# Mutating a minibinder against a DUF1684 protein

The target is a DUF1684 domain-containing protein from Microbacteriaceae.

Target sequence: MRREPDHGRALRPLRHVAPHGVTRRRPAETGGYGVGMSESDFETEWRQWQETRWQAASAPHGTAALLHTHWLAAEATEFDGAPGRWRADGARIIGDSLPDRDTVHLAPGEEVEIDGVRLRGLDRDGSLALRVIDPDAPSRASLAGIEAYPPSLDRVVSGRFTPAAAGSTLDVTSVDGHESSAELGGTIDLEIDGVAVALTVTRDAFGLSAVLADATSGDESYRFRFLRVPEPDADGLVAVDFNRAFLPPCAFSDQYVCPLPPVGNRWPVALRAGERRATRHPVAGTGAGADELGESAA

Starting binder sequence: MKLKDIKKNPKILEKLKKILIEKYGMSEEDAEKFIENLFGREELIDSFLEKTIDGDLENNPEQQEQLLEIGFMLVSPY

Structure prediction before any mutation:
Amino acid sequence: MRREPDHGRALRPLRHVAPHGVTRRRPAETGGYGVGMSESDFETEWRQWQETRWQAASAPHGTAALLHTHWLAAEATEFDGAPGRWRADGARIIGDSLPDRDTVHLAPGEEVEIDGVRLRGLDRDGSLALRVIDPDAPSRASLAGIEAYPPSLDRVVSGRFTPAAAGSTLDVTSVDGHESSAELGGTIDLEIDGVAVALTVTRDAFGLSAVLADATSGDESYRFRFLRVPEPDADGLVAVDFNRAFLPPCAFSDQYVCPLPPVGNRWPVALRAGERRATRHPVAGTGAGADELGESAA
Amino acid sequence: MKLKDIKKNPKILEKLKKILIEKYGMSEEDAEKFIENLFGREELIDSFLEKTIDGDLENNPEQQEQLLEIGFMLVSPY
Repeated sequence: MRREPDHGRALRPLRHVAPHGVTRRRPAETGGYGVGMSESDFETEWRQWQETRWQAASAPHGTAALLHTHWLAAEATEFDGAPGRWRADGARIIGDSLPDRDTVHLAPGEEVEIDGVRLRGLDRDGSLALRVIDPDAPSRASLAGIEAYPPSLDRVVSGRFTPAAAGSTLDVTSVDGHESSAELGGTIDLEIDGVAVALTVTRDAFGLSAVLADATSGDESYRFRFLRVPEPDADGLVAVDFNRAFLPPCAFSDQYVCPLPPVGNRWPVALRAGERRATRHPVAGTGAGADELGESAA
Repeated sequence: MKLKDIKKNPKILEKLKKILIEKYGMSEEDAEKFIENLFGREELIDSFLEKTIDGDLENNPEQQEQLLEIGFMLVSPY
């Protein structure tokens, strides 16, 4: 399980608390929203998060630059977009016949850069893949922006967390049909526009997260979104900031293998918060605008 | 400010770990692994710091969380 970071920064664009001018000073924003924060600080921090999202998505070796995910076999073979010949050997990825260097050994998550292309290892439940991360990938070249709903304080929602029994799991199906199992963290009961909903969260080494679809999914917004959830307090209360719902990497390249939302996280309410879709440059000769070509949000 | 300056400042490192443990429920070992992976992406981190940080990261929890957001984006297994 994975979640994308969100972004929050800044501070006090409005002027201030003190004299007059000066009173934009805010207390630290640790652990929650609204404490000592003005609406303009909230919007400023959200826009800084969006800038961080954009930098990571659009970088030369960023999210949108994933050109290929090549699943490996024990027999070395050539793969599109990668020099040399690559194979799986136990838990290692081995590359040979490379220009100007000796045999490369990669553990999952490790990478090597050859002529501006990064080759990165991936392990999914024991199946090894070589990822080709190329600044010239069409998925990066076509990327024009990240469209989002305007941030709103009414989409920072208090909920009550009910932990799952220890050892509980959640069945997960990924976009390519792969089935896996995640640790079930529990559920968060909350209310959106008067509608009671429950958010199923999973737990991994990095905390609680969710994969979520709502009434806009597949239409106004991409098929599903990811959300990170802070640890609930001792009473089980947690503030869930849906303005920080973010596009999965699958919205930026079809070479990712993202988890799909579980049935309980397919909500009938229109959330209208967070990131909506990746936008694309118009295709020459069709006349359609970028929002009509933002198909990555299928 | 550069990533090398952050790596040398134990107060910043401790504050980053504290957020990961307290806000996100990580074990200390997992928080340390998270930070190590984040710090392995030096070029991206230095670009972020140049564009978004006013230079007082140690005393700015919001900026500390913004830096950790990059880490969450980098650990995707998908």

All structures and outcomes here are computed predictions, and none has been confirmed by experiment.

## K23R

Problem: Is K23R predicted to harm or help the complex with the target?

Solution: Neither; it is roughly neutral, and the starting design remains the running best. Lys23, in binder helix 2, rests against target Pro230 and shares a backbone hydrogen bond with target Glu231. Arginine keeps that bond, which needs no particular side chain, but loses Pro230. The binder also moves, bringing its Leu44 against target Ala56, which may offset the loss.

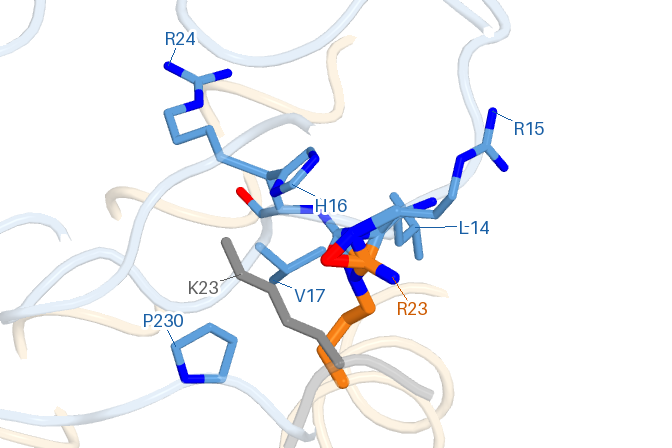
K23R near target Arg24 and Pro230, with the old side chain in gray, the new one in orange and target residues in blue. Only one of the repeated predictions is pictured each time, with dashes for its possible hydrogen bonds; the text follows the consensus of the predictions, so the two can differ.

## E69A

Problem: Tell me whether E69A affects predicted binding.

Solution: It doesn't appear to, so the running best stands. Glu69, in binder helix 5, only grazes target Trp49, and alanine does the same. The binder settles differently, with its own Thr52 meeting target Gln48. The glutamate seems to contribute little in this design.

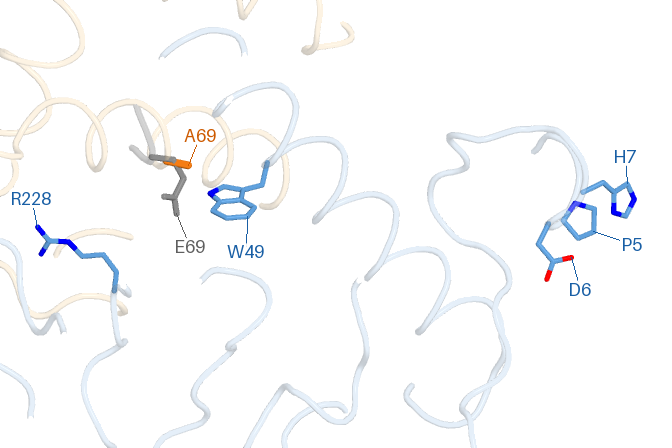
E69A, shown with target Trp49 and Arg228.

## E69K

Problem: If you try E69K, what outcome for binding do you anticipate?

Solution: A predicted decline, so Glu69 stays. The mutant cannot be placed reliably on the target, leaving no contacts to compare with glutamate's light touch on target Trp49. Since alanine is tolerated, the likely trouble is the added positive charge near target Arg228 and Arg244.

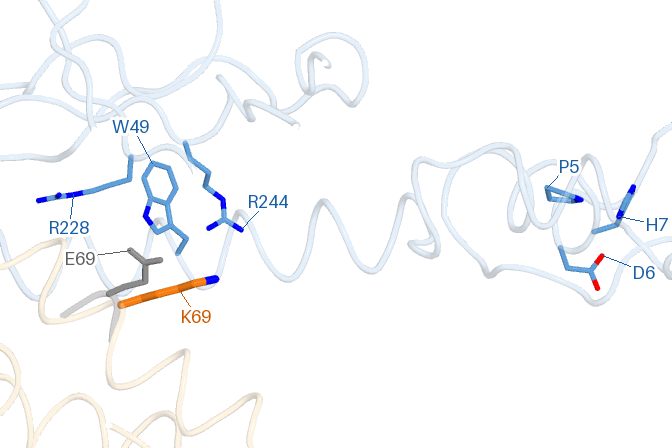
E69K, shown with target Trp49, Arg228 and Arg244.

## S76K

Problem: Would S76K disrupt binding to the target?

Solution: No, it enhances predicted binding, and this mutant becomes the running best. Ser76, in the binder's closing loop, hardly reaches target Pro249. Lysine forms a salt bridge with target Asp204, lies against Phe206 and hydrogen-bonds to Ser209. Its long hydrocarbon stem and charged tip appear to suit a patch where an aromatic ring neighbors an acid. As the binder repositions, its Met26 gains target Ala205, its Tyr78 trades target Cys258 for Pro249, and its Ile70 leaves target Thr52.

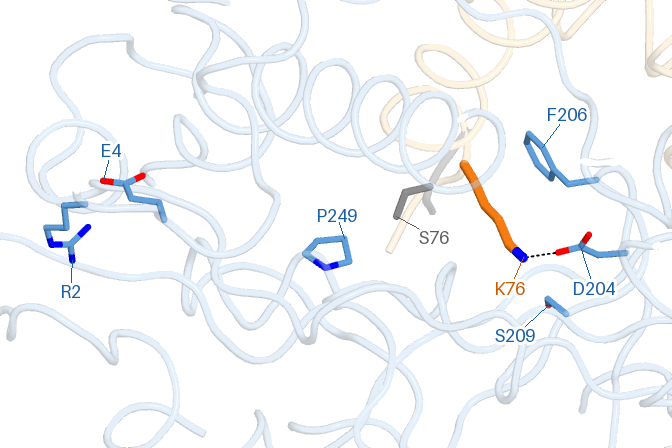
S76K among target Asp204, Phe206, Ser209 and Pro249.

## M73F

Problem: Is the M73F mutant expected to keep, gain or lose binding?

Solution: It is expected to gain binding, and M73F joins S76K in the running best. Met73, in binder helix 5, touches target Thr52, Arg53 and Ala56. Phenylalanine keeps these and also reaches target Trp49 and Phe246, suggesting that a ring fills this partly aromatic surface better. Elsewhere, binder Leu44 meets target Ala59 and binder Ile70 regains target Thr52, while binder Glu69 loses contact with target Trp49 and a salt bridge to Arg228.

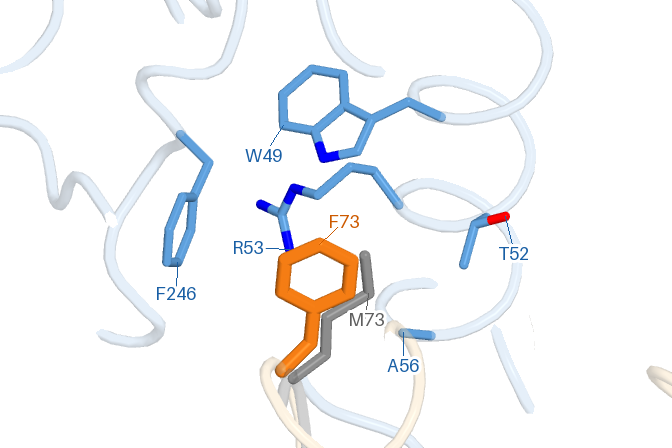
M73F among target Trp49, Thr52, Arg53, Ala56 and Phe246.

## L44E

Problem: What consequence does L44E have for binding?

Solution: Predicted binding becomes much stronger, so the running best is now L44E+M73F+S76K. Leu44, in binder helix 4, makes a nonpolar contact with target Ala59. Glutamate replaces it with a salt bridge to target Arg118, and this pairing of charges probably drives the gain. In helix 5, binder Ile70 picks up target Gln55 and binder Phe72 picks up target Phe246, while binder Phe73 lets go of target Ala56.

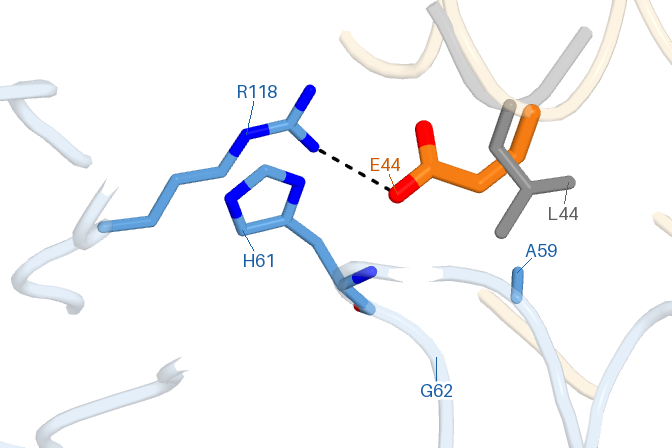
L44E near target Ala59, His61, Gly62 and Arg118.

## R41D

Problem: Is R41D predicted to harm or help the complex?

Solution: It is predicted to be very harmful, and Arg41 stays. This binder loop arginine hydrogen-bonds to the backbone of target His61 but lies near the like charges of target Arg118 and Arg120. Aspartate forms a salt bridge with Arg118 and gives up the backbone bond. The binder moves, gaining some contacts but separating its Thr52, Phe72 and Pro77 from target Gln55, Phe246 and Phe206, respectively. The bond and the placement it supports seem to matter more than matching charges.

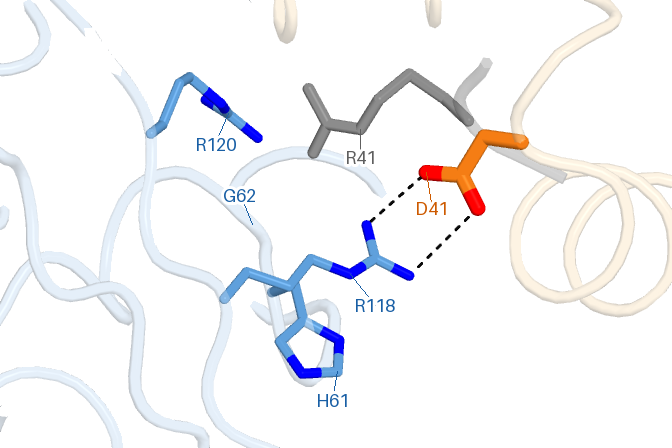
R41D near target His61, Gly62, Arg118 and Arg120.

## I70N

Problem: Tell me whether I70N affects predicted binding.

Solution: It seems to: modelled binding weakens sharply, and the mutation is dropped. Ile70, in binder helix 5, sits against Thr52, Gln55 and Ala56 on a target helix. The mutant yields no trustworthy arrangement of the complex, so its contacts are unknown. Plausibly, burying a polar amide here costs hydrogen bonds to water that the target cannot replace.

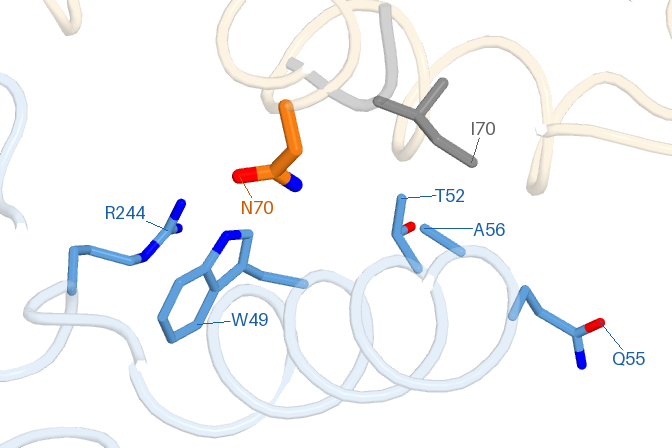
I70N, shown with target Trp49, Thr52, Gln55 and Ala56.

## K23Y

Problem: If you try K23Y, what outcome for binding do you anticipate?

Solution: Essentially no change is predicted, so Lys23 stays. In the running best, this residue offers only its backbone hydrogen bond to target Glu231. Tyrosine keeps the bond and lays its ring against target Arg25, Arg26, Pro27 and Pro230. The contacts do not explain why this extra surface brings no benefit.

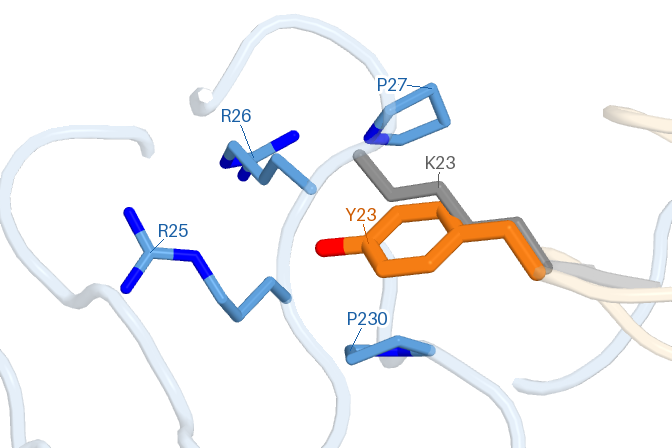
K23Y beside target Arg25, Arg26, Pro27 and Pro230.

## R41S

Problem: Would R41S disrupt binding to the target?

Solution: Yes, predicted binding suffers, and the running best keeps Arg41. Serine removes the positive charge near target Arg118 and Arg120, but it loses the bond to the His61 backbone and finds no lasting partner. As with aspartate, the binder moves, and its Phe72 and Pro77 part from target Phe246 and Phe206. Together, these mutants suggest that arginine's reach helps seat the binder.

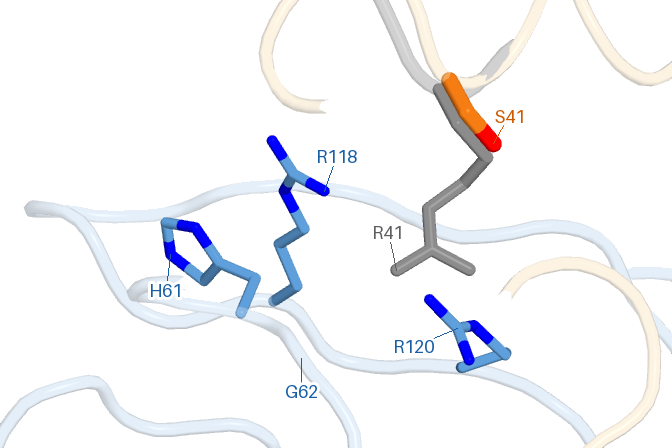
R41S near target His61, Gly62, Arg118 and Arg120.

## Y78R

Problem: Is the Y78R mutant expected to keep, gain or lose binding?

Solution: It is expected to bind more weakly, so Tyr78 stays. This last binder residue nestles against target Phe226, Pro249 and Pro259, while its backbone hydrogen-bonds to target Arg131 and to the backbone of Val257. Arginine retains Arg131, Phe226 and Pro249 but loses Pro259 and the Val257 bond. A flat ring probably fits among the prolines better than a flexible, charged chain.

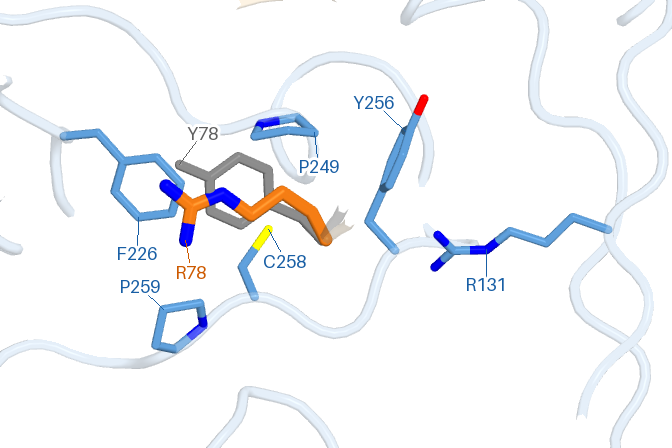
Y78R among target Arg131, Phe226, Pro249 and Pro259.

## Q66L

Problem: What consequence does Q66L have for binding?

Solution: Little or none; predicted binding is about the same, and Gln66 stays. Glutamine and leucine, in binder helix 5, both lean on target Gln48, and the mutant also returns binder Phe73 to target Ala56. The amide appears dispensable when a side chain of similar size takes its place.

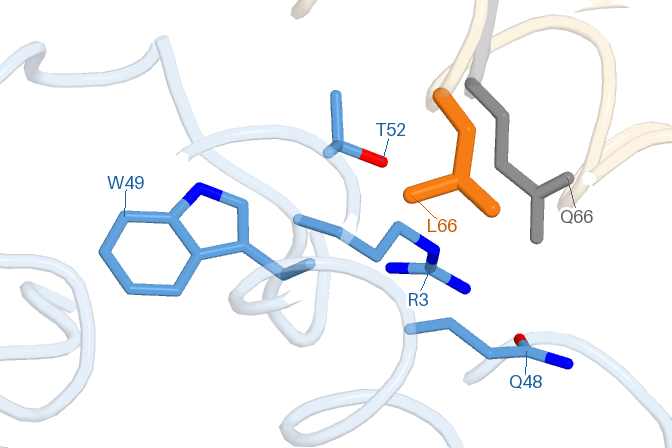
Q66L near target Gln48, Trp49 and Thr52.

## E22K

Problem: Is E22K predicted to harm or help the complex?

Solution: Neither; the prediction is roughly neutral, and the running best is unchanged. Position 22, in binder helix 2, merely brushes target Glu231 as either glutamate or lysine. Reversing the charge creates no salt bridge, presumably because the side chain lies too far toward the rim.

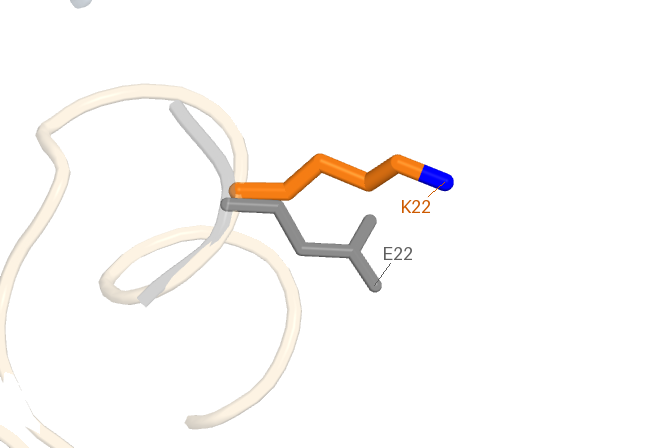
E22K, with no target residue close enough to be drawn.

## F73E

Problem: Tell me whether F73E affects predicted binding.

Solution: It seems to: computed binding weakens greatly, and Phe73 is kept. The ring lies against target Thr52, Arg53 and Phe246. Glutamate forms a salt bridge with Arg53 and touches Ala56, but abandons Thr52 and Phe246. Its binder neighbors Ile70, Phe72 and Leu74 also lose target Gln55, Phe246 and Ala56, respectively. The charge pair apparently cannot repay the loss of nonpolar packing along helix 5.

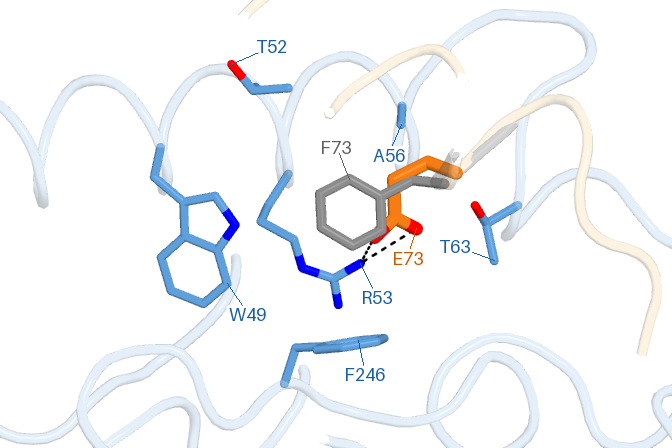
F73E among target Thr52, Arg53, Ala56 and Phe246.

## M26K

Problem: If you try M26K, what outcome for binding do you anticipate?

Solution: A steep predicted decline, so Met26 stays. From a binder loop, methionine presses against target Phe206, whereas lysine hydrogen-bonds to the backbone of target Ala205. Binder Asp30 loses Ala205, and binder Thr52 and Tyr78 lose their hydrogen bonds to target Gln55 and Val257. Gains elsewhere, including a salt bridge from binder Glu69 to target Arg228, do not compensate. This side of Phe206 probably needs a nonpolar partner.

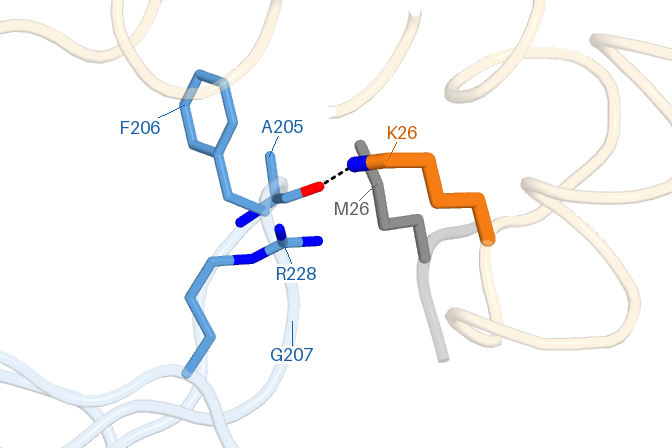
M26K near target Ala205, Phe206, Gly207 and Arg228.

## I70L

Problem: Would I70L disrupt binding to the target?

Solution: No, predicted binding looks undisturbed, and the running best keeps Ile70. Isoleucine touches target Thr52, Gln55 and Ala56, while leucine holds only Ala56, which binder Phe73 now reaches too. Set beside asparagine, this suggests that nonpolar character matters more here than the exact contacts.

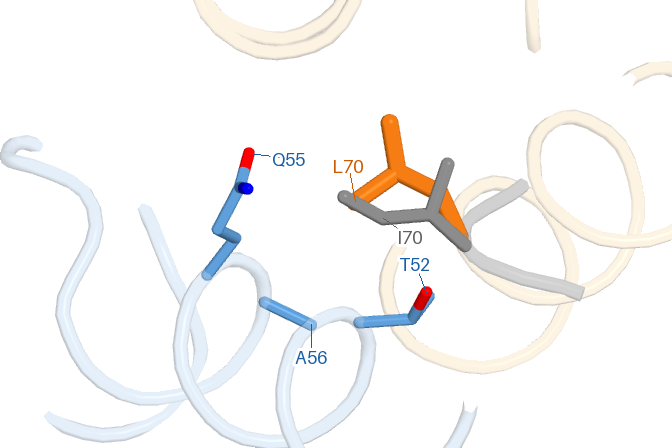
I70L beside target Thr52, Gln55 and Ala56.

## I70F

Problem: Is the I70F mutant expected to keep, gain or lose binding?

Solution: It is expected to keep about the same binding, and Ile70 stays. Phenylalanine covers target Thr52, Gln55 and Ala56, just as isoleucine does. Binder Phe48 gains target Gln55, and binder Gln66 hydrogen-bonds to target Thr52, without clear benefit. The position seems to accept hydrophobic side chains of quite different shapes.

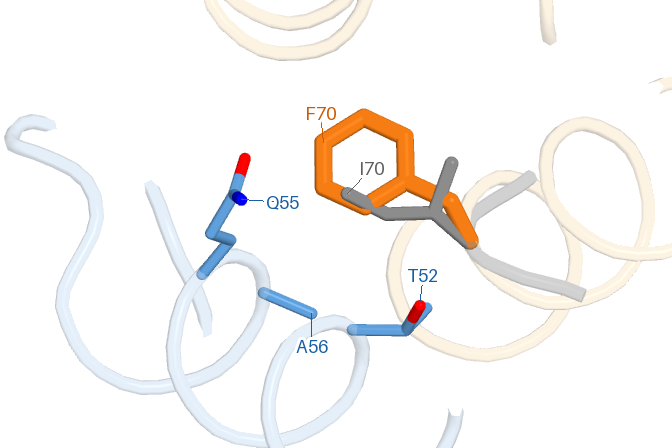
I70F beside target Thr52, Gln55 and Ala56.

## L44E+M73F+S76K

The best design overall is L44E+M73F+S76K. It is predicted to bind far better than the starting design, and its interface is modelled with confidence.

Final binder sequence: MKLKDIKKNPKILEKLKKILIEKYGMSEEDAEKFIENLFGREEEIDSFLEKTIDGDLENNPEQQEQLLEIGFFLVKPY

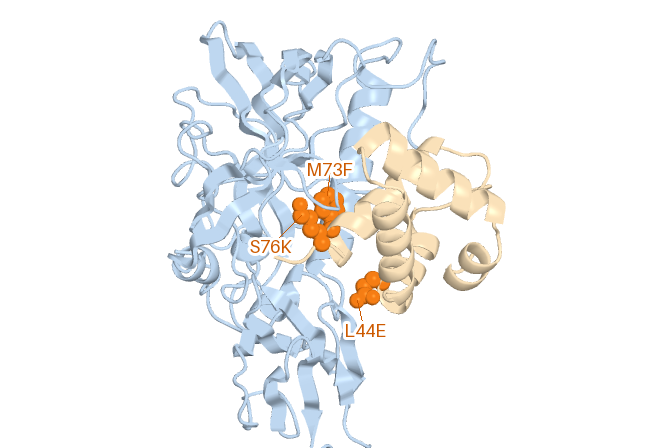
The whole final complex, with the target in pale blue, the binder in pale orange and the side chains of L44E+M73F+S76K as orange spheres.

## What this target wants from a binder

The predictions favor a hydrophobic face on binder helix 5, set against target Thr52, Ala56 and Phe246. At binder position 73, phenylalanine does better than methionine and far better than glutamate. Position 70 accepts isoleucine, leucine or phenylalanine, but fares badly with asparagine. Beyond that helix, the predictions favor nonpolar Met26 against target Phe206 and aromatic Tyr78 among target Phe226, Pro249 and Pro259.

Around this packing, the favored charges have specific partners: binder Glu44 with target Arg118, binder Lys76 with target Asp204, and binder Arg41 with the backbone of target His61. The mutations tried at binder positions 22, 23 and 66 make little difference.

The predictions argue against lysine at binder positions 26 and 69, arginine at 78, and trading helix 5's hydrophobic contacts for polar ones. They also argue against replacing Arg41 merely because like charges lie nearby. A new salt bridge appears to help only when the surrounding packing and hydrogen bonds largely survive.